# Mutating a helical minibinder against Rickettsia bellii A1I_04385

The target is the UPF0235 protein A1I_04385 from Rickettsia bellii. Its binding site spans two helical segments, which mix hydrophobic and charged side chains, along with a loop residue and a short strand.

Target sequence: MKFFVYNPLLKTASLNIKVKAAAKSNDIKEFIIINDVLHLKLSIKAHAQQGKANEEIINFLAKEWQLLRSNLEITKGHTNSLKTILIKNIDEEYLNLILKPYIK

Starting binder, 93 residues: SLSEEAYRALSASEKRLLTAYSRIAVRLLERENEERREEEGLEEGEGEESEASFERRAVRMVQSQPADFGLNYSYELLLVAYRRFMAAERAAQ

Predicted complex (target, then binder):
């Protein structure tokens, strides 16, 4: 079961997340299984309105993981708590190292 | 010091990784401490972890994660990285 799908030719990764909007704090929790797919749980303070939560997700993950904001994009689930993040210009090894703390 | 010289010799990619790990470690430990105080019914300001204890736990957490992937950094090097991270966070406030 994969934590993300990596394309070594394009150096991109697709990461599934489950987002709780209007939370008390921004936080990254752990991986959970939803429909046989691993999702990283996030809580975001922004309310789920017209891209506000999506923008905060990108800003938060970029800072937390020391990635360029321009290399992060939500490609699926723009209005759904289940989303897919595309991470561009990423080494698979770096992402493996970064995600390790969230694996229980 | 030798540890500071070793830190400055790290690649930009390695410094970026250690910054990310330091930020992640601080967030995880702060959450753990908040949860423990809530479970124990402590008031604000009670049972706070000392800065020295928090730092030691954070640096050990940063050290343990890369080691699982064969990246072995000394505690002293990681302490330099952690303290630089914390100083930069304070300056950004």
């Amino acid at each position: 079961m994969k934590f993300f799908v990596y394309n070594p030719l394009l150096k991109t990764a697709s990461l599934n997340i489950k987002v709780k909007a209007a939370a008390k704090s921004n936080d990254i929790k752990e991986f959970i299984i939803i429909n046989d797919v691993l999702h990283l749980k996030l809580s975001i303070k922004a309310h789920a309105q017209q891209g506000k939560a999506n923008e905060e997700i990108i800003n938060f993950l970029a800072k937390e993981w020391q990635l360029l904001r321009s290399n992060l994009e939500i490609t699926k689930g723009h209005t759904n708590s289940l989303k897919t993040i595309l991470i561009k210009n990423i080494d698979e090894e770096y992402l493996n190292l970064i995600l390790k703390p969230y694996i229980k | 010091s030798l540890s500071e010289e070793a830190y400055r010799a790290l690649s930009a990619s390695e410094k970026r990784l250690l910054t990310a790990y330091s930020r992640i470690a601080v967030r995880l430990l702060e959450r753990e401490n908040e949860e423990r105080r809530e479970e124990e019914g402590l008031e604000e300001g009670e049972g706070e972890e000392s800065e020295a204890s928090f730092e030691r736990r954070a640096v050990r957490m940063v050290q343990s994660q890369p080691a699982d992937f064969g990246l072995n950094y000394s505690y002293e090097l990681l302490l330099v990285a952690y303290r630089r991270f914390m100083a930069a966070e304070r300056a950004a406030q």

All effects on binding are estimated from modeled structures, and neither has been checked by experiment. Each trial mutates the best design so far, called the parent sequence. Residues belong to the binder unless identified as the target's.

## Trial 1: isoleucine in place of Tyr21, tyrosine in place of Gln65

The predicted interface with Ile21 and Tyr65 is about as good as that of the parent sequence, which stays. On helix 2, Tyr21 lies against target Leu97 and Pro101 and hydrogen-bonds to the leucine's backbone, whereas isoleucine only grazes target Ile98. On helix 3, Tyr65 keeps glutamine's contact with target Pro101. The hydrogen bond appears dispensable.

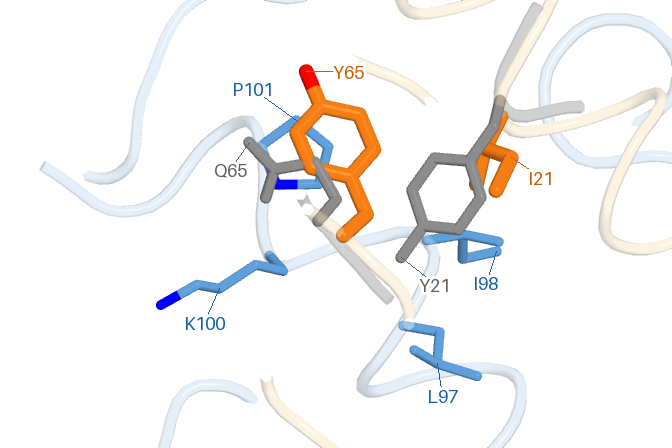
Isoleucine in place of Tyr21 and tyrosine in place of Gln65, with old side chains gray, new ones orange, and target Leu97, Ile98, Lys100 and Pro101 blue. Here and below, any dashes link polar atoms that lie close in one sampled model; the text counts only contacts that most of the models share.

## Trial 2: arginine in place of Glu34, valine in place of Gln65

This variant is a weaker predicted binder than the parent sequence and is dropped. Arg34 forms a salt bridge with target Asp27, where glutamate had no stable partner, and Val65 touches target Lys100 as well as Pro101. Losses elsewhere may outweigh these gains: Arg31 stops packing against target Asp27, and Ile24 leaves target Glu64.

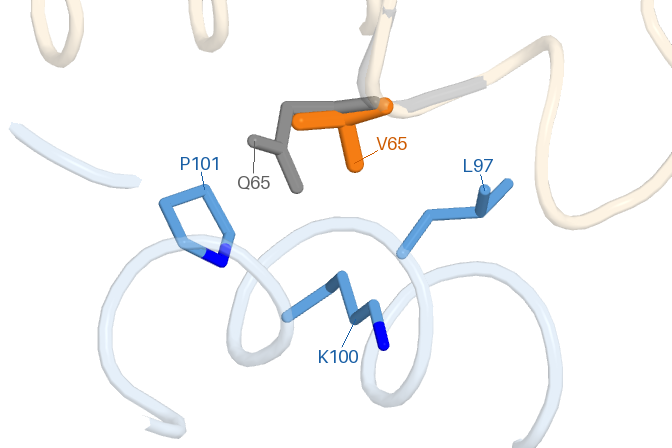
Valine in place of Gln65, with target Leu97, Lys100 and Pro101.

## Trial 3: serine in place of Arg23, glutamate in place of Arg31

Ser23 and Glu31 together seem highly unfavorable to predicted binding and are rejected. In the parent, Arg23 rests against target Lys63 and Glu64, while Arg31 pairs with target Asp27 and hydrogen-bonds to the backbone of target Ile28. The variant cannot be placed reliably, so repulsion from the target's acidic residues is only a plausible explanation.

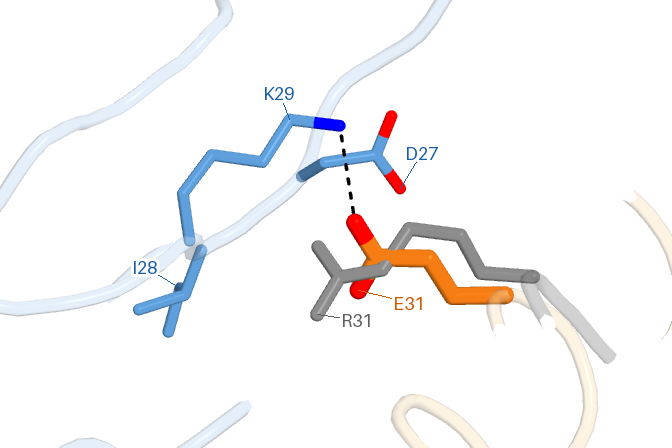
Glutamate in place of Arg31, with target Asp27, Ile28 and Lys29.

## Trial 4: threonine in place of Ala20, arginine in place of Glu30

If the binder takes on Thr20 and Arg30, its engagement is expected to be preserved, so the parent stays. Ala20 sits against target Trp65 and Gln66. Threonine keeps the tryptophan contact, reaches target Ile98 and hydrogen-bonds to target Tyr94, perhaps offsetting the lost glutamine contact. Position 30 makes no lasting contact either way.

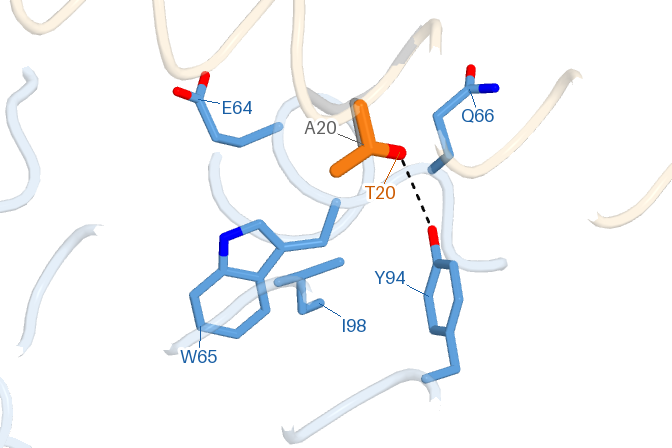
Threonine in place of Ala20, with target Trp65, Gln66, Tyr94 and Ile98.

## Trial 5: phenylalanine in place of Tyr21, valine in place of Phe69

The modeled interface with Phe21 and Val69 is likely worse than the parent's, and neither is kept. Position 21 loses its hydrogen bond and its contact with target Pro101, while position 69 loses target Asn96 and Lys100. Both now touch only target Leu97, which suggests that thinner coverage of this helix is costly.

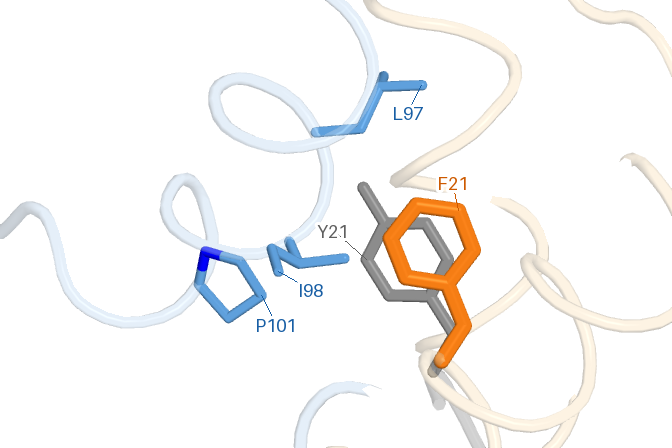
Phenylalanine in place of Tyr21, with target Leu97, Ile98 and Pro101.

## Trial 6: glutamine in place of Arg16, threonine in place of Gln65

Set against the parent sequence, this variant is predicted to be an equivalent binder and is not adopted. Arg16 leans on target Gln66, whereas glutamine hydrogen-bonds to that residue's backbone and touches target Tyr94. Thr65 keeps target Pro101 and adds target Lys100. Extra contacts do not automatically make a better design.

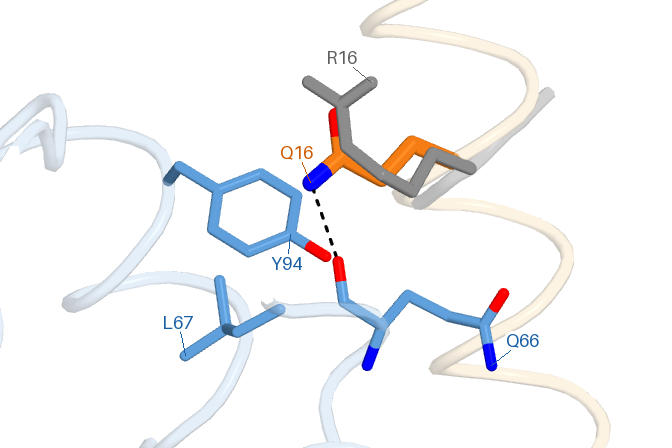
Glutamine in place of Arg16, with target Gln66, Leu67 and Tyr94.

## Trial 7: leucine in place of Ser13, valine in place of Leu17

Leu13 with Val17 appears strongly unfavorable to computed binding, and the pair is discarded. Leu13 gains a contact with target Tyr94, and Val17 still meets target Tyr94 and Leu97. However, Arg16 and Ala20 both lose target Gln66, and Ala20 also loses target Trp65. The redistributed bulk may change how helix 2 seats.

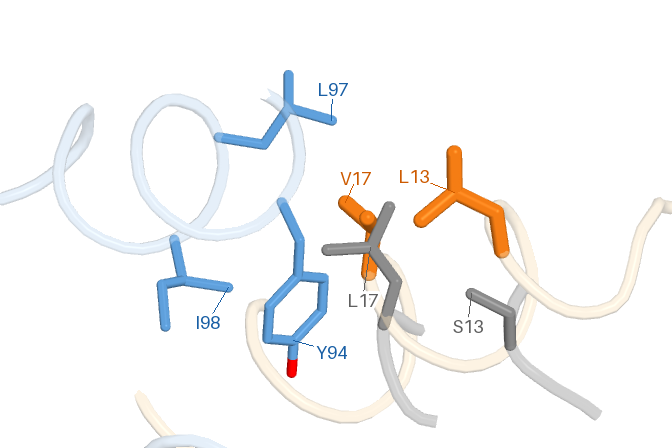
Valine in place of Leu17 and leucine in place of Ser13, with target Tyr94, Leu97 and Ile98.

## Trial 8: threonine in place of Arg23, glutamate in place of Arg31

With Thr23 and Glu31, engagement is predicted to be severely impaired, and the parent stands. As in trial 3, no trustworthy bound arrangement emerges. Threonine, like serine, probably lacks arginine's reach toward target Lys63 and Glu64, though its effect cannot be separated from the charge reversal at position 31.

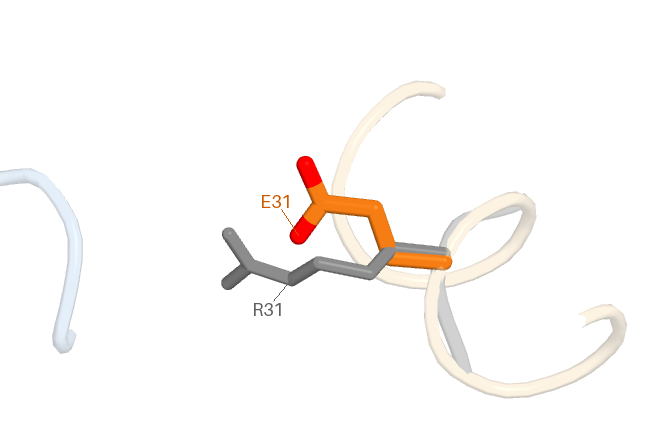
Glutamate in place of Arg31, with the parent binder overlaid on the variant's pose.

## Trial 9: leucine in place of Tyr21, arginine in place of Glu34

The computed interface with Leu21 and Arg34 is likely better than the parent's, and both mutations are carried forward. Leucine trades tyrosine's contacts with target Leu97 and Pro101 for packing against target Ile98, a natural partner for an aliphatic side chain. Arg34 has no persistent contact in this model, though it could help through longer-range electrostatics. The credit belongs to the pair.

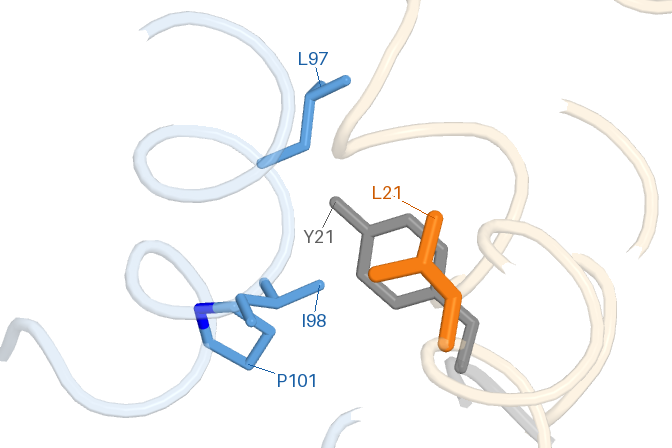
Leucine in place of Tyr21, with target Leu97, Ile98 and Pro101.

## Trial 10: histidine in place of Arg23, aspartate in place of Ile24

This variant is a far weaker predicted binder than the new parent sequence and is rejected. Its position on the target is uncertain. In the parent, Ile24 nestles among target Ile98, Pro101 and Tyr102, where burying a carboxylate would probably be expensive. Histidine may also fail to replace arginine against target Lys63 and Glu64.

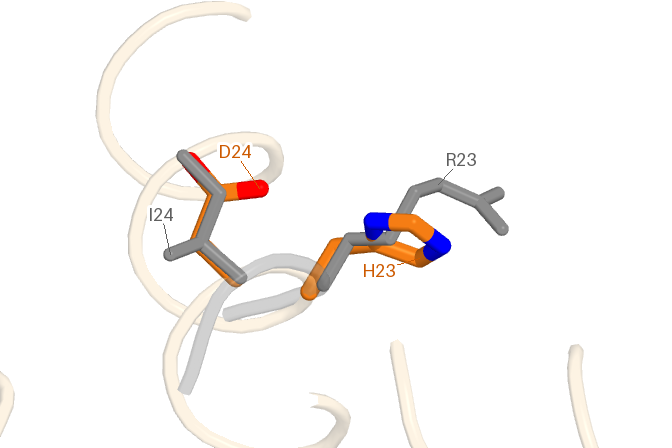
Aspartate in place of Ile24 and histidine in place of Arg23, with the parent overlaid on the variant's pose.

## Trial 11: isoleucine in place of Ala20

Ile20 alone seems very unfavorable to modeled binding, so alanine stays. Isoleucine still touches target Trp65 and Gln66, but Leu17, Thr19 and Leu21 lose target Leu97, Gln66 and Ile98, respectively. The larger side chain plausibly props the helix away from the surface, and new salt bridges elsewhere do not compensate.

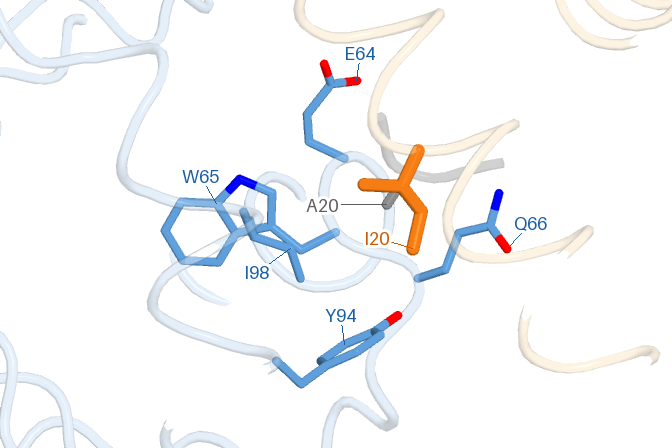
Isoleucine in place of Ala20, with target Trp65, Gln66, Tyr94 and Ile98.

## Trial 12: glycine in place of Ser50, alanine in place of Leu79

If the binder takes on Gly50 and Ala79, its predicted engagement is likely preserved, and the parent is unchanged. Neither loop position 50 nor position 79 on helix 4 holds a target contact before or after. Elsewhere, Arg23 and Arg31 gain salt bridges, while Asp68 and Phe69 stop packing against target Lys100.

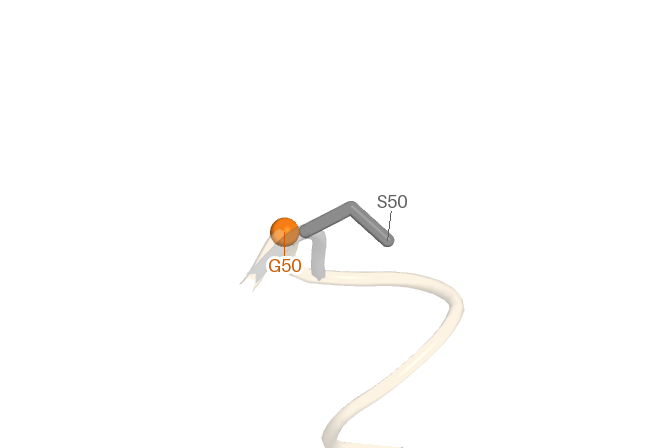
Glycine in place of Ser50.

## Trial 13: glutamine in place of Arg16, glutamate in place of Asp68

The predicted interface with Gln16 and Glu68 roughly equals the parent's, and neither is retained. Gln16 again hydrogen-bonds to the backbone of target Gln66 and touches target Tyr94. On helix 3, Glu68 keeps aspartate's salt bridge to target Lys100 with less packing, suggesting that either acid can serve.

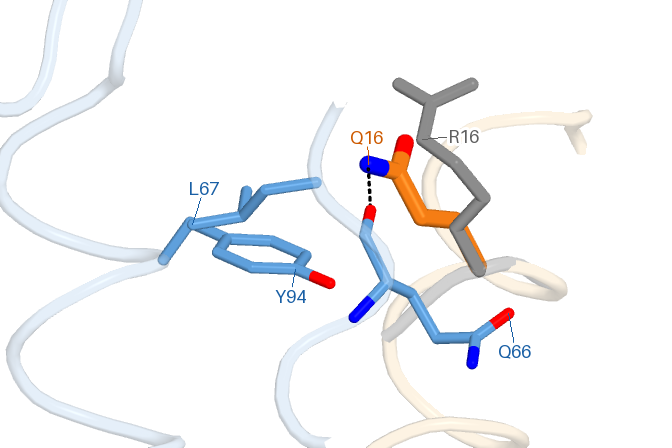
Glutamine in place of Arg16, beside target Gln66, Leu67 and Tyr94.

## Trial 14: leucine in place of Pro66

The Leu66 variant is a stronger predicted binder and becomes the parent sequence. Both side chains touch target Leu97, so the local contacts do not explain the gain. Proline lacks a backbone NH and restricts helix geometry, so leucine may let helix 3 settle better. Arg27 also picks up contacts with target Asn26, Phe60 and Glu64.

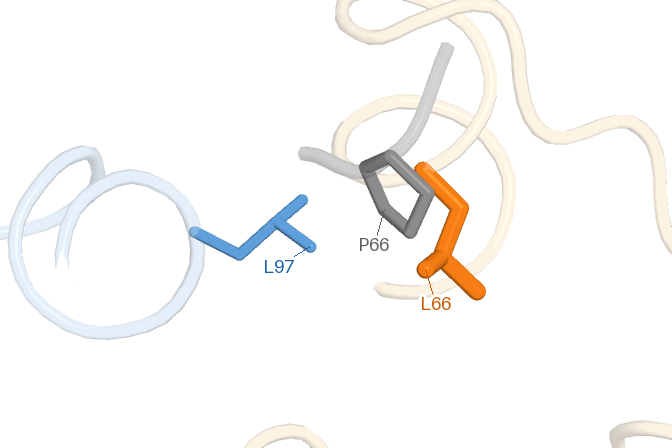
Leucine in place of Pro66, with target Leu97.

## Trial 15: glycine in place of Ser50, valine in place of Gln65

Gly50 and Val65 together seem favorable to predicted binding, and both join the parent sequence. Where glutamine touches only target Pro101, valine also covers target Leu97 and Lys100. Leu28 gains target Tyr102, and Arg31 switches its salt bridge from target Asp27 to target Glu30. Gly50 makes no stable contact, so valine is the likelier contributor, although it is never tested alone.

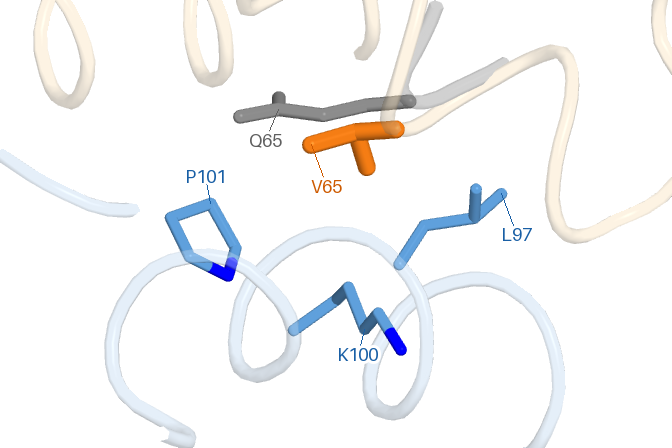
Valine in place of Gln65, beside target Leu97, Lys100 and Pro101.

## Trial 16: tyrosine in place of Thr19, asparagine in place of Ala20

With Tyr19 and Asn20, engagement is expected to be impaired, and both are dropped. Tyrosine gives up threonine's contact with target Gln66 and finds no replacement. Asn20 hydrogen-bonds to target Tyr94, as Thr20 does in trial 4, but loses target Trp65. The lost packing may matter more than the added bond.

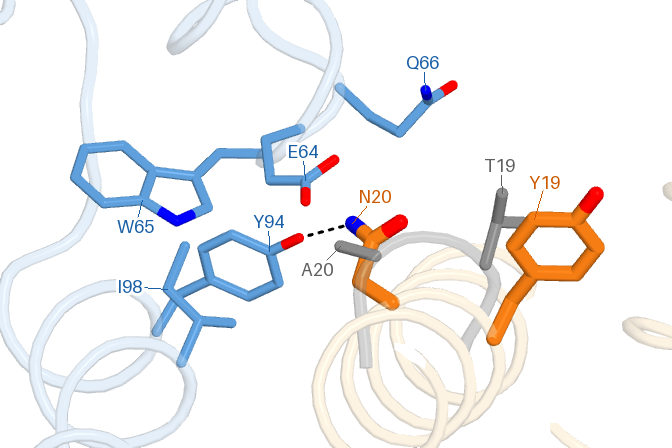
Asparagine in place of Ala20 and tyrosine in place of Thr19, with target Trp65, Gln66 and Tyr94.

## Trial 17: glutamate in place of Arg23

The computed interface with Glu23 is likely far worse than the parent's, so arginine stays. Arg23 lies near the like charge of target Lys63, which makes a reversal look attractive, but it also touches target Glu64. Repulsion from that acid or loss of arginine's long side chain could be responsible, though there is no dependable model of the complex to check.

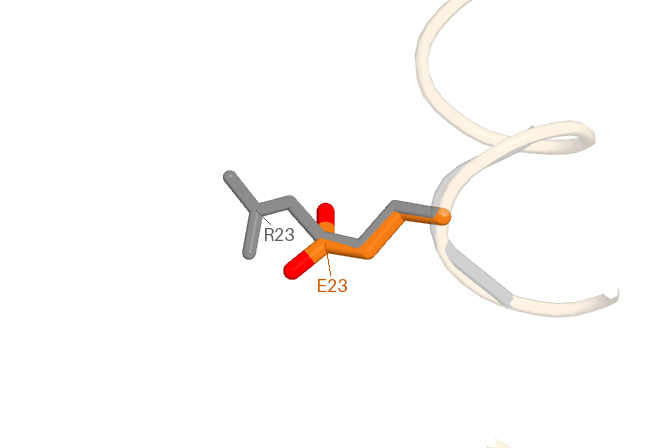
Glutamate in place of Arg23, with the parent superimposed on the variant's pose.

## Trial 18: tyrosine in place of Arg31, arginine in place of Leu66

Compared with the parent sequence, this variant is predicted to bind far more weakly and is discarded. It finds no convincing placement. Tyrosine cannot reproduce Arg31's salt bridge to target Glu30, and Arg66 puts a charge where leucine brushes target Leu97. Either mutation could be at fault.

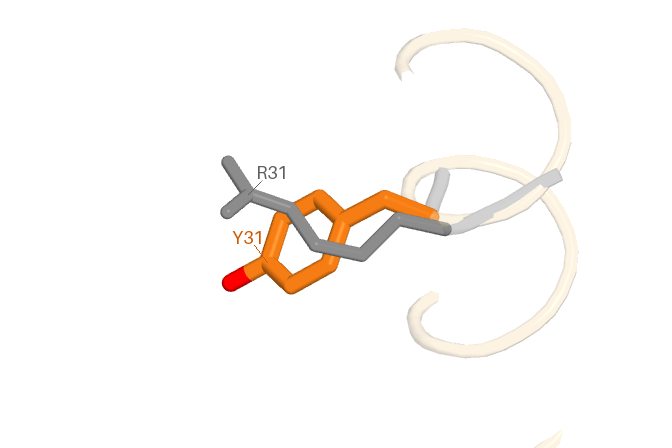
Tyrosine in place of Arg31, with the parent superimposed on the variant's pose.

## Trial 19: tyrosine in place of Ile24, valine in place of Phe69

Tyr24 with Val69 appears highly unfavorable to modeled binding, and the parent remains. Tyrosine keeps target Pro101 and Tyr102 but loses target Trp65 and Ile98, while neighboring Leu28 comes away from the target. The ring may be too bulky here. Val69 loses target Asn96, as in trial 5, and may share the blame.

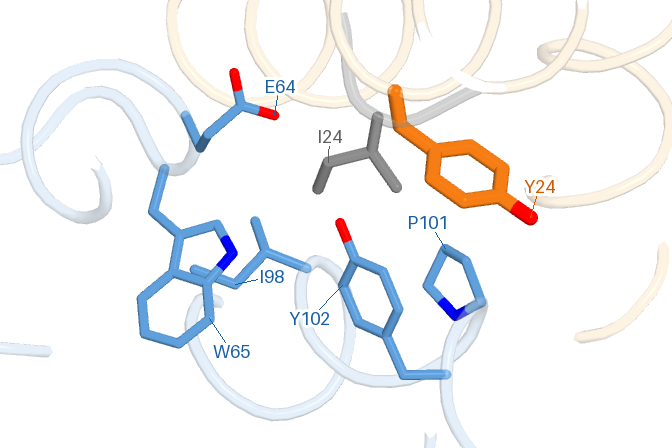
Tyrosine in place of Ile24, with target Trp65, Ile98, Pro101 and Tyr102.

## What this target wants from a binder

The best design comes from trial 15 and carries Leu21, Arg34, Gly50, Val65 and Leu66. Its interface is modeled with confidence, and its predicted binding is far better than that of the starting binder.

Final sequence: SLSEEAYRALSASEKRLLTALSRIAVRLLERENRERREEEGLEEGEGEEGEASFERRAVRMVQSVLADFGLNYSYELLLVAYRRFMAAERAAQ

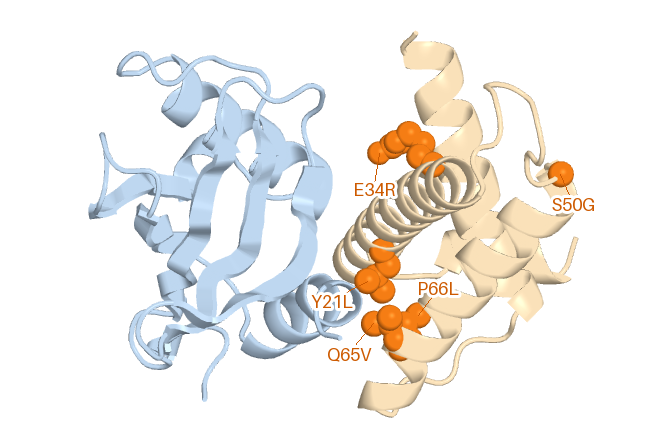
The final complex, with the target pale blue, the binder pale orange and side chains that differ from the start as orange spheres.

The predictions favor a largely aliphatic face over the target helix that runs from Tyr94 to Tyr102. Binder helix 2 supplies Leu17, Leu21, Ile24 and Leu28, while helix 3 adds Val65 and the ring of Phe69 and does better with leucine than proline at position 66. Position 20, facing target Trp65, is best kept small: alanine fits and threonine appears tolerated.

Around this core, the models favor arginines at binder positions 23, 27, 31 and 34, facing target Glu64, Glu30 and Asp27, with an acid at position 68 for target Lys100. They disfavor glutamate at 23 and isoleucine at 20, each tested alone. Every variant that replaces Leu17, Ile24, Arg31 or Phe69 also fares worse, though always alongside a second mutation.

Context matters too. Arg34 and Val65 lower predicted binding when added to the starting binder, yet both appear in the best design, so the predictions favor them as part of a set with Leu21, Gly50 and Leu66.